# Antibody Fv swaps against a four helix bundle protein

The target is a four helix bundle protein from the Microgenomates group.

Target sequence: MAEPVQKTSYKNLIVYQKAKALTTDVLSYFSEHKLPYTKEFLIRQLFRSVSSVGANIAEGYGRHYQGSLRQFFAIARGSSFESDYWLEILQEMGEFDGKIISDFINRNTELSKMLTSLMKKTDVSRQ

Starting Fv, with heavy (HC) and light (LC) chains each numbered sequentially: VH: QVQLVQSGAEVKKPGASVKVSCKASGYTFTSFYMHWVRQAPGQGLEWMGYIFIRIGIAKYNEKFKGKATMTSDTSASTAYMELSSLRSDDTAVYYCARRGDDSHQLGYWGQGTTVTVSS VL: DIVMTQSPSTLSASVGDRVTITCKASQSVYRMFAWYQQKPGKAPKLLISDASRLQSGVPSRFSGSGSGTEFTLTISSLQPDDFATYFCQQRYNDTITFGQGTKLEIK

Predicted complex (target, then binder):
Amino acid sequence: MAEPVQKTSYKNLIVYQKAKALTTDVLSYFSEHKLPYTKEFLIRQLFRSVSSVGANIAEGYGRHYQGSLRQFFAIARGSSFESDYWLEILQEMGEFDGKIISDFINRNTELSKMLTSLMKKTDVSRQ
Amino acid sequence: QVQLVQSGAEVKKPGASVKVSCKASGYTFTSFYMHWVRQAPGQGLEWMGYIFIRIGIAKYNEKFKGKATMTSDTSASTAYMELSSLRSDDTAVYYCARRGDDSHQLGYWGQGTTVTVSS
Amino acid sequence: DIVMTQSPSTLSASVGDRVTITCKASQSVYRMFAWYQQKPGKAPKLLISDASRLQSGVPSRFSGSGSGTEFTLTISSLQPDDFATYFCQQRYNDTITFGQGTKLEIK
């Protein structure tokens, strides 16, 4: 009987767990805070990019062929880099708690480093 | 539903410390901030800060930095606010508060904890 | 800090009166503004959020208006239950500041 690949694969990845946790914490933080309408797009862009990190990891596993996994790790890392940009903009605005935004930035940097390492491993395993 | 139940009244001497508790029920404790607001006798409301419970980081109103320490115990669904080096002008009612369901404003409040500092 | 200044500090009125309380912010808070009611010995109660959005269970005789730096709470026909202290509050820039309060007393 084949193991349930989905249960033992992407959900057990530390990078996936950390990406999901970061998304939840970012959403939770900004649910308590409101910007004027003209600035709200910054938060929406961050929500889209930060949530895409974990989503692209999951999609890579869901496509069921080897070339897709590395490709989606690369897309996830791209989303993490975009998140870094939006977080830096939000930090420079000075309208949010600097300690909380710095925590998000540091955790997001960890994600992109972990994704880089996983991309190297999937190069080796492209059998 | 949502309830915030605070610890009972405290009488303290100057120089002592006090730790006020706020036990939450009726919702997922880690999904929300907990704010603290004080009201000195016959005075208005003062926001003291909040704790972002999910990651354990607190933001303080500058007036209360070094005076107040906000923490939480997620296993007990309880937020805490500790006041150090008490003075007579720390005499006040201290409230915990959470945002409303459909509002970013403070919609749920504890019953308040009276802290009296007298010699 | 954004300073919230209420006027008047005390307001005497009779049942049935139309009353108005004003609040000025030291800088624009856009519509990130609320009104609270507090009765003696009780916690504050949120009445209005987003400057004008009435909270569930609050009587329709309460209304709020304004944006930017000037805000108004209106009670169209004062009832006995409305005698309380009212606080304005801003929540812009991840901070909260309350006004000094307006005590609404029976004449």

Every structure and outcome here is a computed prediction, unconfirmed by experiment.

## Round 1: LC tyrosine 30 to asparagine, LC tyrosine 92 to serine

Given these swaps, predicted binding drops. In the starting design, which is the current lead, both tyrosines rest against Pro36 in a target loop. The variant cannot be placed reliably, but two small polar residues may cover that proline poorly.

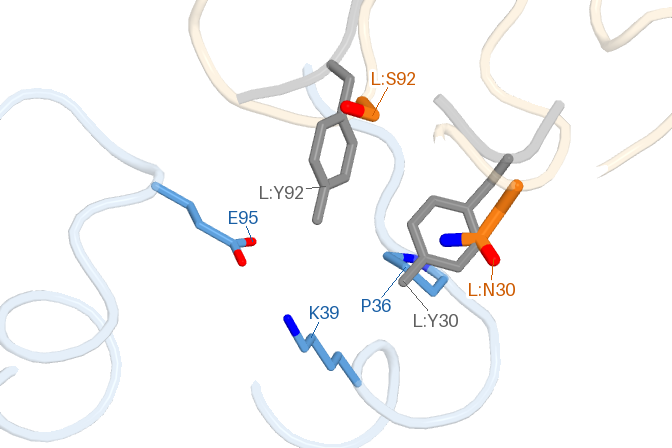
LC tyrosine 30 to asparagine and tyrosine 92 to serine (old gray, new orange), with target Pro36, Lys39 and Glu95 (blue). Dashes in these pictures mark polar contacts in a single prediction; a bond that most other predictions lack is treated as absent in the text.

## Round 2: HC tyrosine 50 to phenylalanine, LC aspartate 50 to threonine

Edited this way, the binder is expected to bind far less strongly. HC Tyr50 only grazes target Tyr29, Asp97 and Ile100, as LC Asp50 does target Lys34. A hydroxyl and a charge disappear, but such faint contacts do not explain the loss.

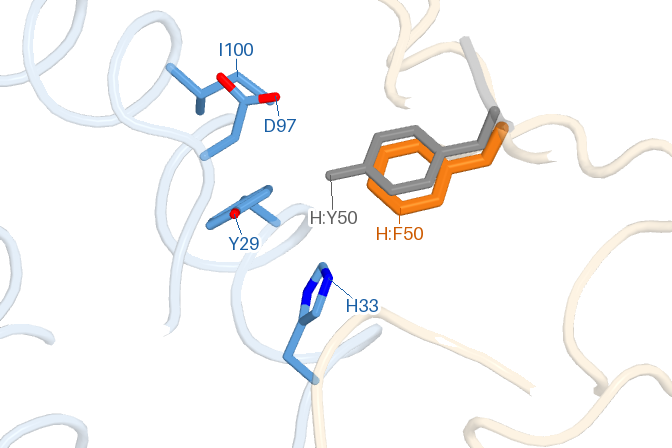
HC tyrosine 50 to phenylalanine, with target Tyr29, His33, Asp97 and Ile100.

## Round 3: HC phenylalanine 52 to asparagine, HC lysine 59 to methionine

Placed in the current lead, this pair shifts predicted binding sharply downward. HC Phe52 lies against target helix residues Asp25, Ser28, Tyr29, Ile100 and Phe104, while HC Lys59 skims target Asp97. No dependable pose emerges; losing the ring's broad packing is a plausible cause.

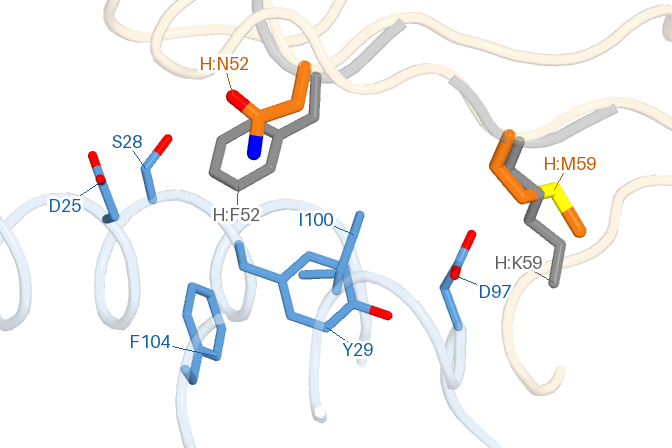
HC phenylalanine 52 to asparagine and lysine 59 to methionine, with target Tyr29, Asp97, Ile100 and Phe104.

## Round 4: HC tyrosine 33 to lysine, HC isoleucine 57 to glutamine

Modelled with the target, this variant seems a weaker binder. HC Tyr33 contacts target Tyr29 and Glu32, hydrogen bonding to the former's backbone, and HC Ile57 meets target Lys99, Ile100 and Asp103. The new contacts are uncertain, but polar replacements may suit these packing roles poorly.

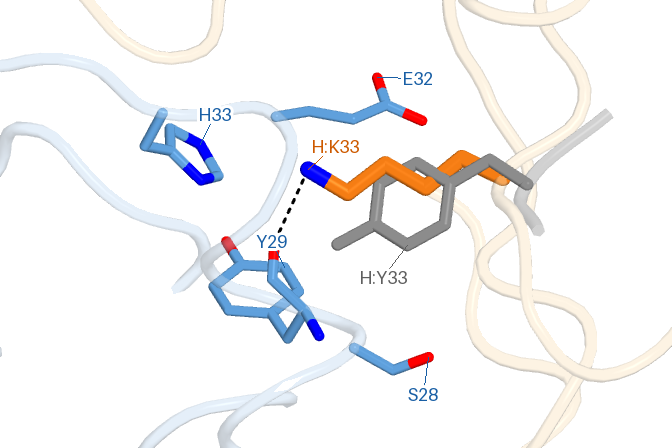
HC tyrosine 33 to lysine, with target Tyr29 and Glu32.

## Round 5: HC arginine 99 to leucine, HC histidine 104 to glycine, LC tyrosine 30 to serine

With these swaps, predicted binding falls steeply. They remove HC Arg99's salt bridge to target Glu32 and the rings lying against target Lys34 and Pro36. The complex is unresolved, and any of these losses could matter.

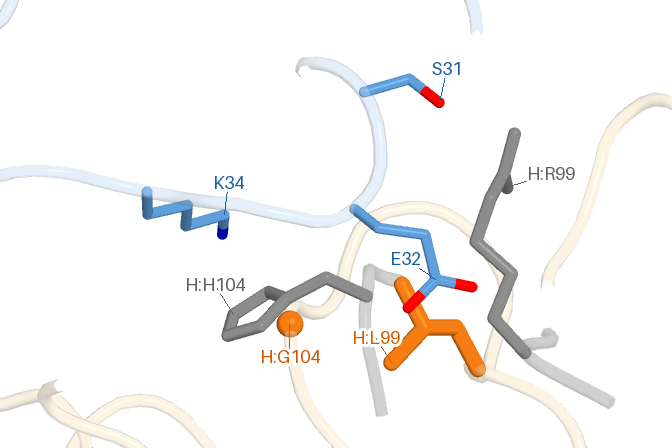
HC arginine 99 to leucine and histidine 104 to glycine, with target Glu32 and Lys34.

## Round 6: HC arginine 99 to lysine, LC tyrosine 92 to isoleucine

So edited, the binder is predicted to bind about as strongly. HC Lys99 still meets target Glu32 without the salt bridge, suggesting that a nearby positive charge suffices. LC Ile92 leaves target Pro36 and just brushes Lys34, so that tyrosine appears dispensable. Neither swap is kept.

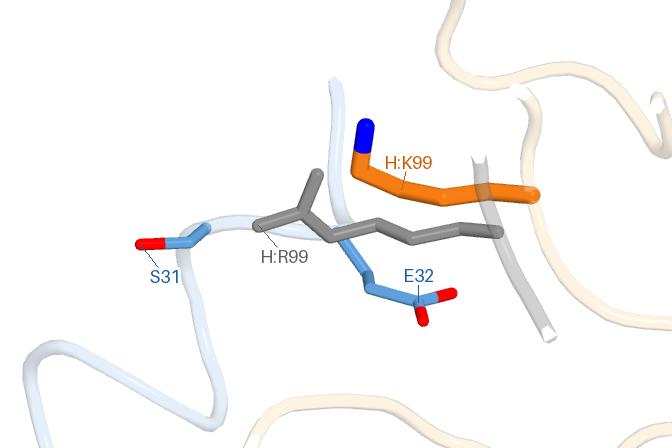
HC arginine 99 to lysine, with target Ser31 and Glu32.

## Round 7: HC arginine 54 to threonine, alanine 58 to aspartate, lysine 59 to glutamate

In the current lead, these swaps shift computed binding very unfavorably. HC Arg54 had touched target Thr24 and formed a salt bridge with Asp25; the other two skimmed target Lys99 and Asp97. Placement is uncertain, but a more negative loop probably suits this largely acidic surface badly.

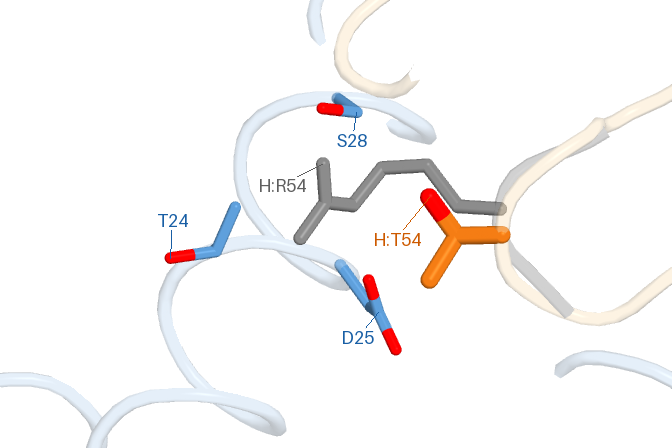
HC arginine 54 to threonine, with target Thr24 and Asp25.

## Round 8: HC histidine 104 to phenylalanine, LC tyrosine 30 to asparagine, LC tyrosine 92 to serine

This variant looks a much weaker binder when modelled. It repeats round 1's changes beside target Pro36 and puts a nonpolar ring where HC His104 meets target Lys34. Losing histidine's polarity may add to the cost, though no reliable structure supports this.

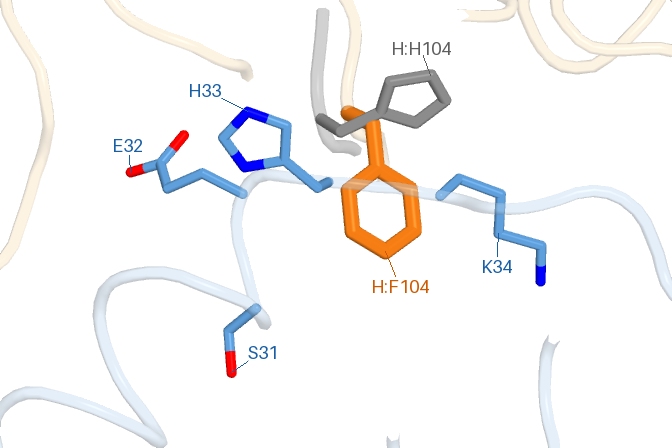
HC histidine 104 to phenylalanine, with target Ser31 through Lys34.

## Round 9: HC arginine 54 to tyrosine, LC aspartate 50 to tyrosine

Given both tyrosines, predicted binding drops sharply, with no settled pose. Tyrosine can replace neither HC Arg54's salt bridge to target Asp25 nor LC Asp50's charge near target Lys34, so lost charge pairing is a reasonable reading.

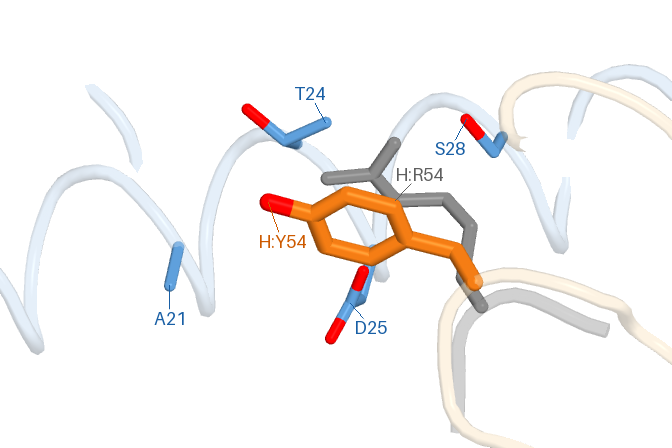
HC arginine 54 to tyrosine, with target Thr24, Asp25 and Ser28.

## Round 10: HC alanine 58 to tryptophan, HC arginine 99 to glutamine, LC tyrosine 30 to isoleucine

With these changes, the binder is expected to bind far less strongly. They add bulk near target Lys99, neutralize the partner of target Glu32 and take a ring off target Pro36. The new geometry is uncertain, and the effects cannot be separated.

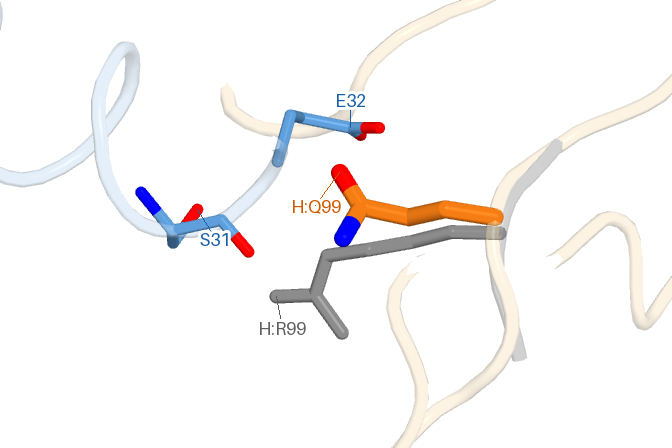
HC arginine 99 to glutamine, overlaid on the lead's pose, with target Ser31 and Glu32.

## Round 11: HC arginine 99 to asparagine, LC asparagine 93 to serine, LC aspartate 94 to serine

Added to the current lead, this set pushes predicted binding far down. LC Asn93 had grazed target Glu95, and LC Asp94 had rested on target His33. Although the variant has no trustworthy pose, losing the positive charge beside target Glu32 is again a suspect.

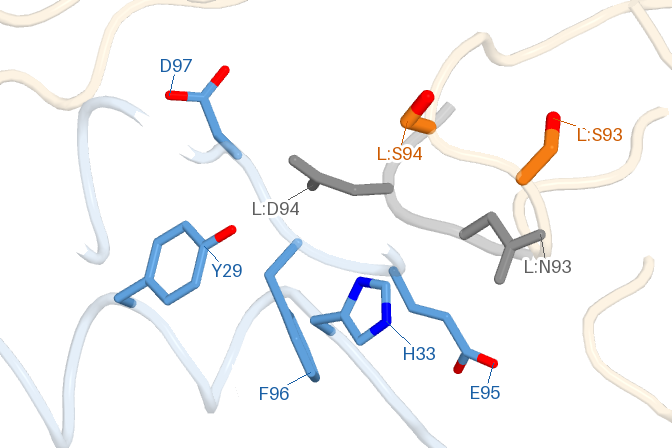
LC asparagine 93 and aspartate 94 to serine, overlaid on the lead's pose, with target His33, Glu95 and Asp97.

## Round 12: HC phenylalanine 32 to tyrosine, serine 103 to asparagine

The modelled variant seems little different as a binder. HC position 32 still only brushes target Glu32, and HC position 103 still lacks a steady contact. Elsewhere, HC Lys59 gains a salt bridge to target Asp97 while LC Arg91 loses one to target Glu32, perhaps an even trade. The current lead stands.

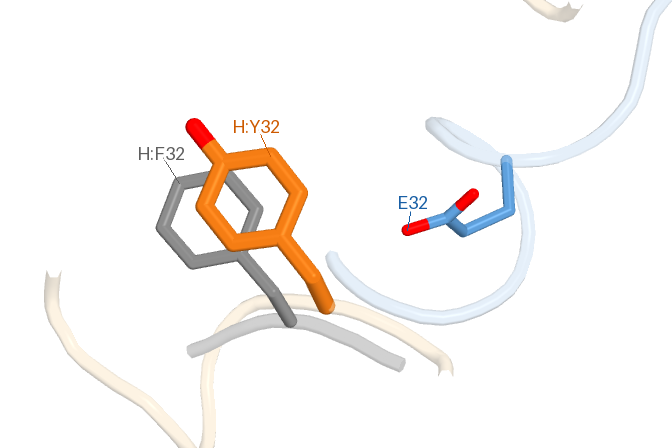
HC phenylalanine 32 to tyrosine, with target Glu32.

## Round 13: HC tyrosine 33 to leucine, LC tyrosine 30 to histidine, LC tyrosine 92 to serine

Given these swaps, predicted binding rises greatly, and all three carry forward. HC Leu33 gives up target Tyr29 but stays against Glu32. LC His30 keeps a ring on target Pro36, while LC Ser92 makes no steady contact.

Nearby, HC His35 gains a hydrogen bond to target Glu32, and HC Ile55 moves from target Asp25 to Ile100, a better hydrophobic match. Smaller side chains may let the interface settle, though no single swap can be credited.

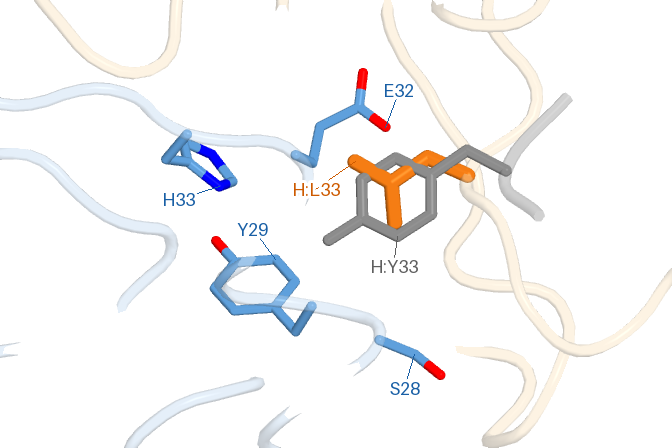
HC tyrosine 33 to leucine, with target Tyr29 and Glu32.

## Round 14: HC glutamine 105 to glycine, LC methionine 32 to phenylalanine

So changed, the binder is predicted to bind more strongly and becomes the current lead. LC Phe32 covers target Lys34, Leu35 and Pro36 as methionine did, and HC position 105 has no steady contact either way. Target Glu32 gains a backbone hydrogen bond with HC Leu33 but loses bonds with HC His35 and His104. Either a stiffer packing surface or a more flexible HC loop could be responsible.

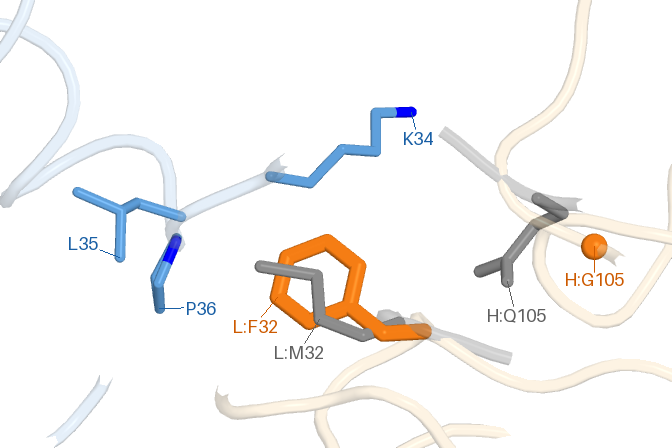
LC methionine 32 to phenylalanine and HC glutamine 105 to glycine, with target Lys34, Leu35 and Pro36.

## Round 15: HC histidine 104 to lysine, LC aspartate 94 to proline

Placed in the current lead, this pair shifts predicted binding unfavorably. HC His104's hydrogen bond to the target Ser31 backbone gives way to a positive charge beside target Lys34. LC Asp94 hydrogen bonds to target His33 and the Asp97 backbone, whereas proline merely skims target Glu95 and Asp97. Repulsion and lost bonds may both contribute.

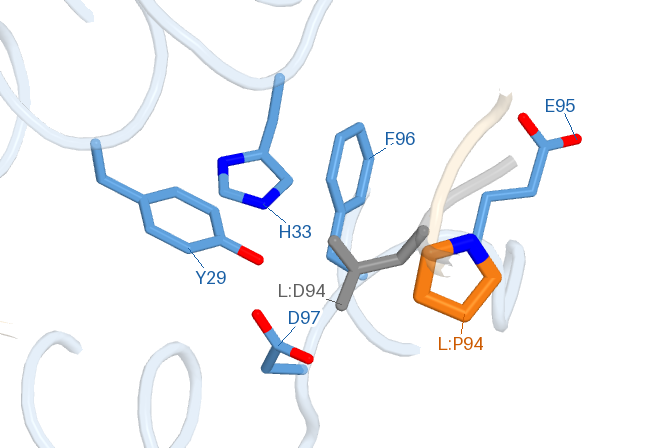
LC aspartate 94 to proline, with target His33, Phe96 and Asp97.

## Round 16: LC histidine 30 to asparagine, aspartate 50 to tyrosine, asparagine 93 to tyrosine

Modelled in complex, this variant appears a far weaker binder. LC Asn30 scarcely reaches target Pro36, and LC Tyr50 forfeits the aspartate's salt bridge to target Lys34. LC Tyr93 gains packing against target Leu35, Pro36 and Glu95, apparently too little to compensate.

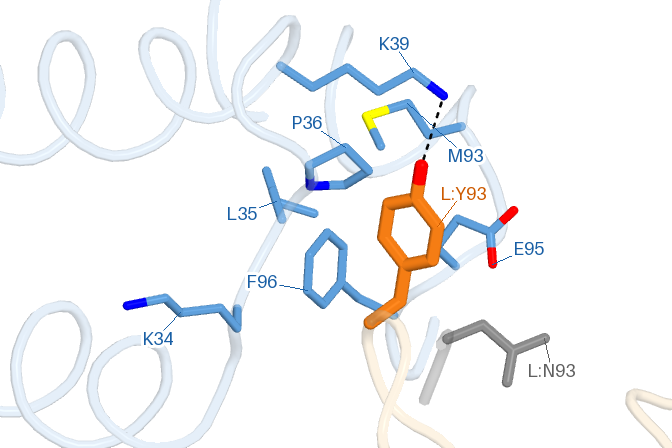
LC asparagine 93 to tyrosine, with target Leu35, Pro36 and Glu95.

## Round 17: HC tyrosine 50 to glutamate, HC isoleucine 55 to glutamate, LC phenylalanine 32 to tyrosine

With these swaps, computed binding drops steeply. In the current lead, HC Tyr50 hydrogen bonds to target Tyr29, HC Ile55 meets target Ile100 and Asp103, and LC Phe32 covers target Lys34 through Pro36. The variant cannot be positioned confidently, but nearby target aspartates may repel the glutamates.

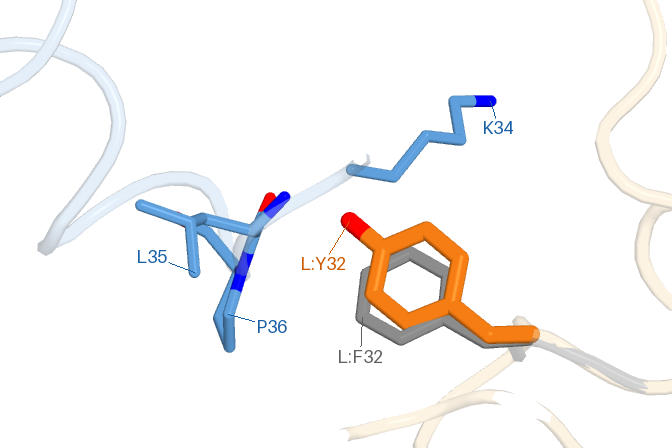
LC phenylalanine 32 to tyrosine, overlaid on the lead's pose, with target Lys34, Leu35 and Pro36.

## What this target wants

The best design comes from round 14 and is predicted to bind far better than the start. It carries HC Leu33 and Gly105 with LC His30, Phe32 and Ser92.

Final sequence: VH: QVQLVQSGAEVKKPGASVKVSCKASGYTFTSFLMHWVRQAPGQGLEWMGYIFIRIGIAKYNEKFKGKATMTSDTSASTAYMELSSLRSDDTAVYYCARRGDDSHGLGYWGQGTTVTVSS VL: DIVMTQSPSTLSASVGDRVTITCKASQSVHRFFAWYQQKPGKAPKLLISDASRLQSGVPSRFSGSGSGTEFTLTISSLQPDDFATYFCQQRSNDTITFGQGTKLEIK

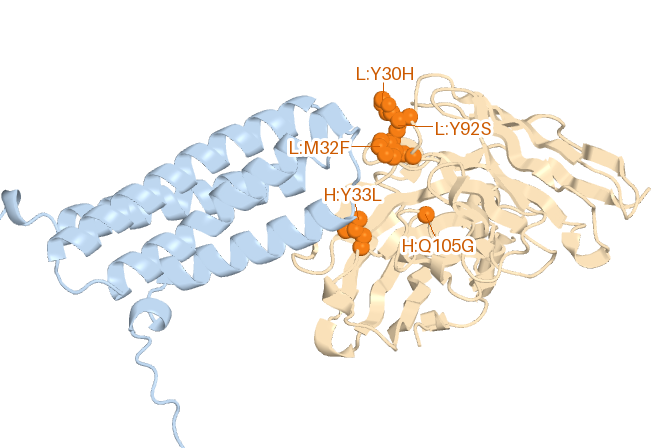
The final complex, target pale blue and binder pale orange, with changed side chains as orange spheres.

On the target helices, the predictions favor hydrophobic HC Phe52, Ile55 and Ile57 around target Ile100, with HC Tyr50 against target Tyr29. They also favor positive charges at HC 54 and 99, facing target Asp25 and Glu32 respectively, and HC Leu33 beside the latter.

On the target loops, they favor rings at LC 30 and 32 over target Pro36, LC Asp50 opposite target Lys34, and hydrogen bonding from HC His104 and LC Asp94. LC 92 can be small.

Because every swap came with others, these preferences are inferences. The predictions argue against neutralizing HC 54 or 99, adding acids across HC 50 to 59, removing the ring at LC 30, or replacing LC Asp50 with an uncharged residue.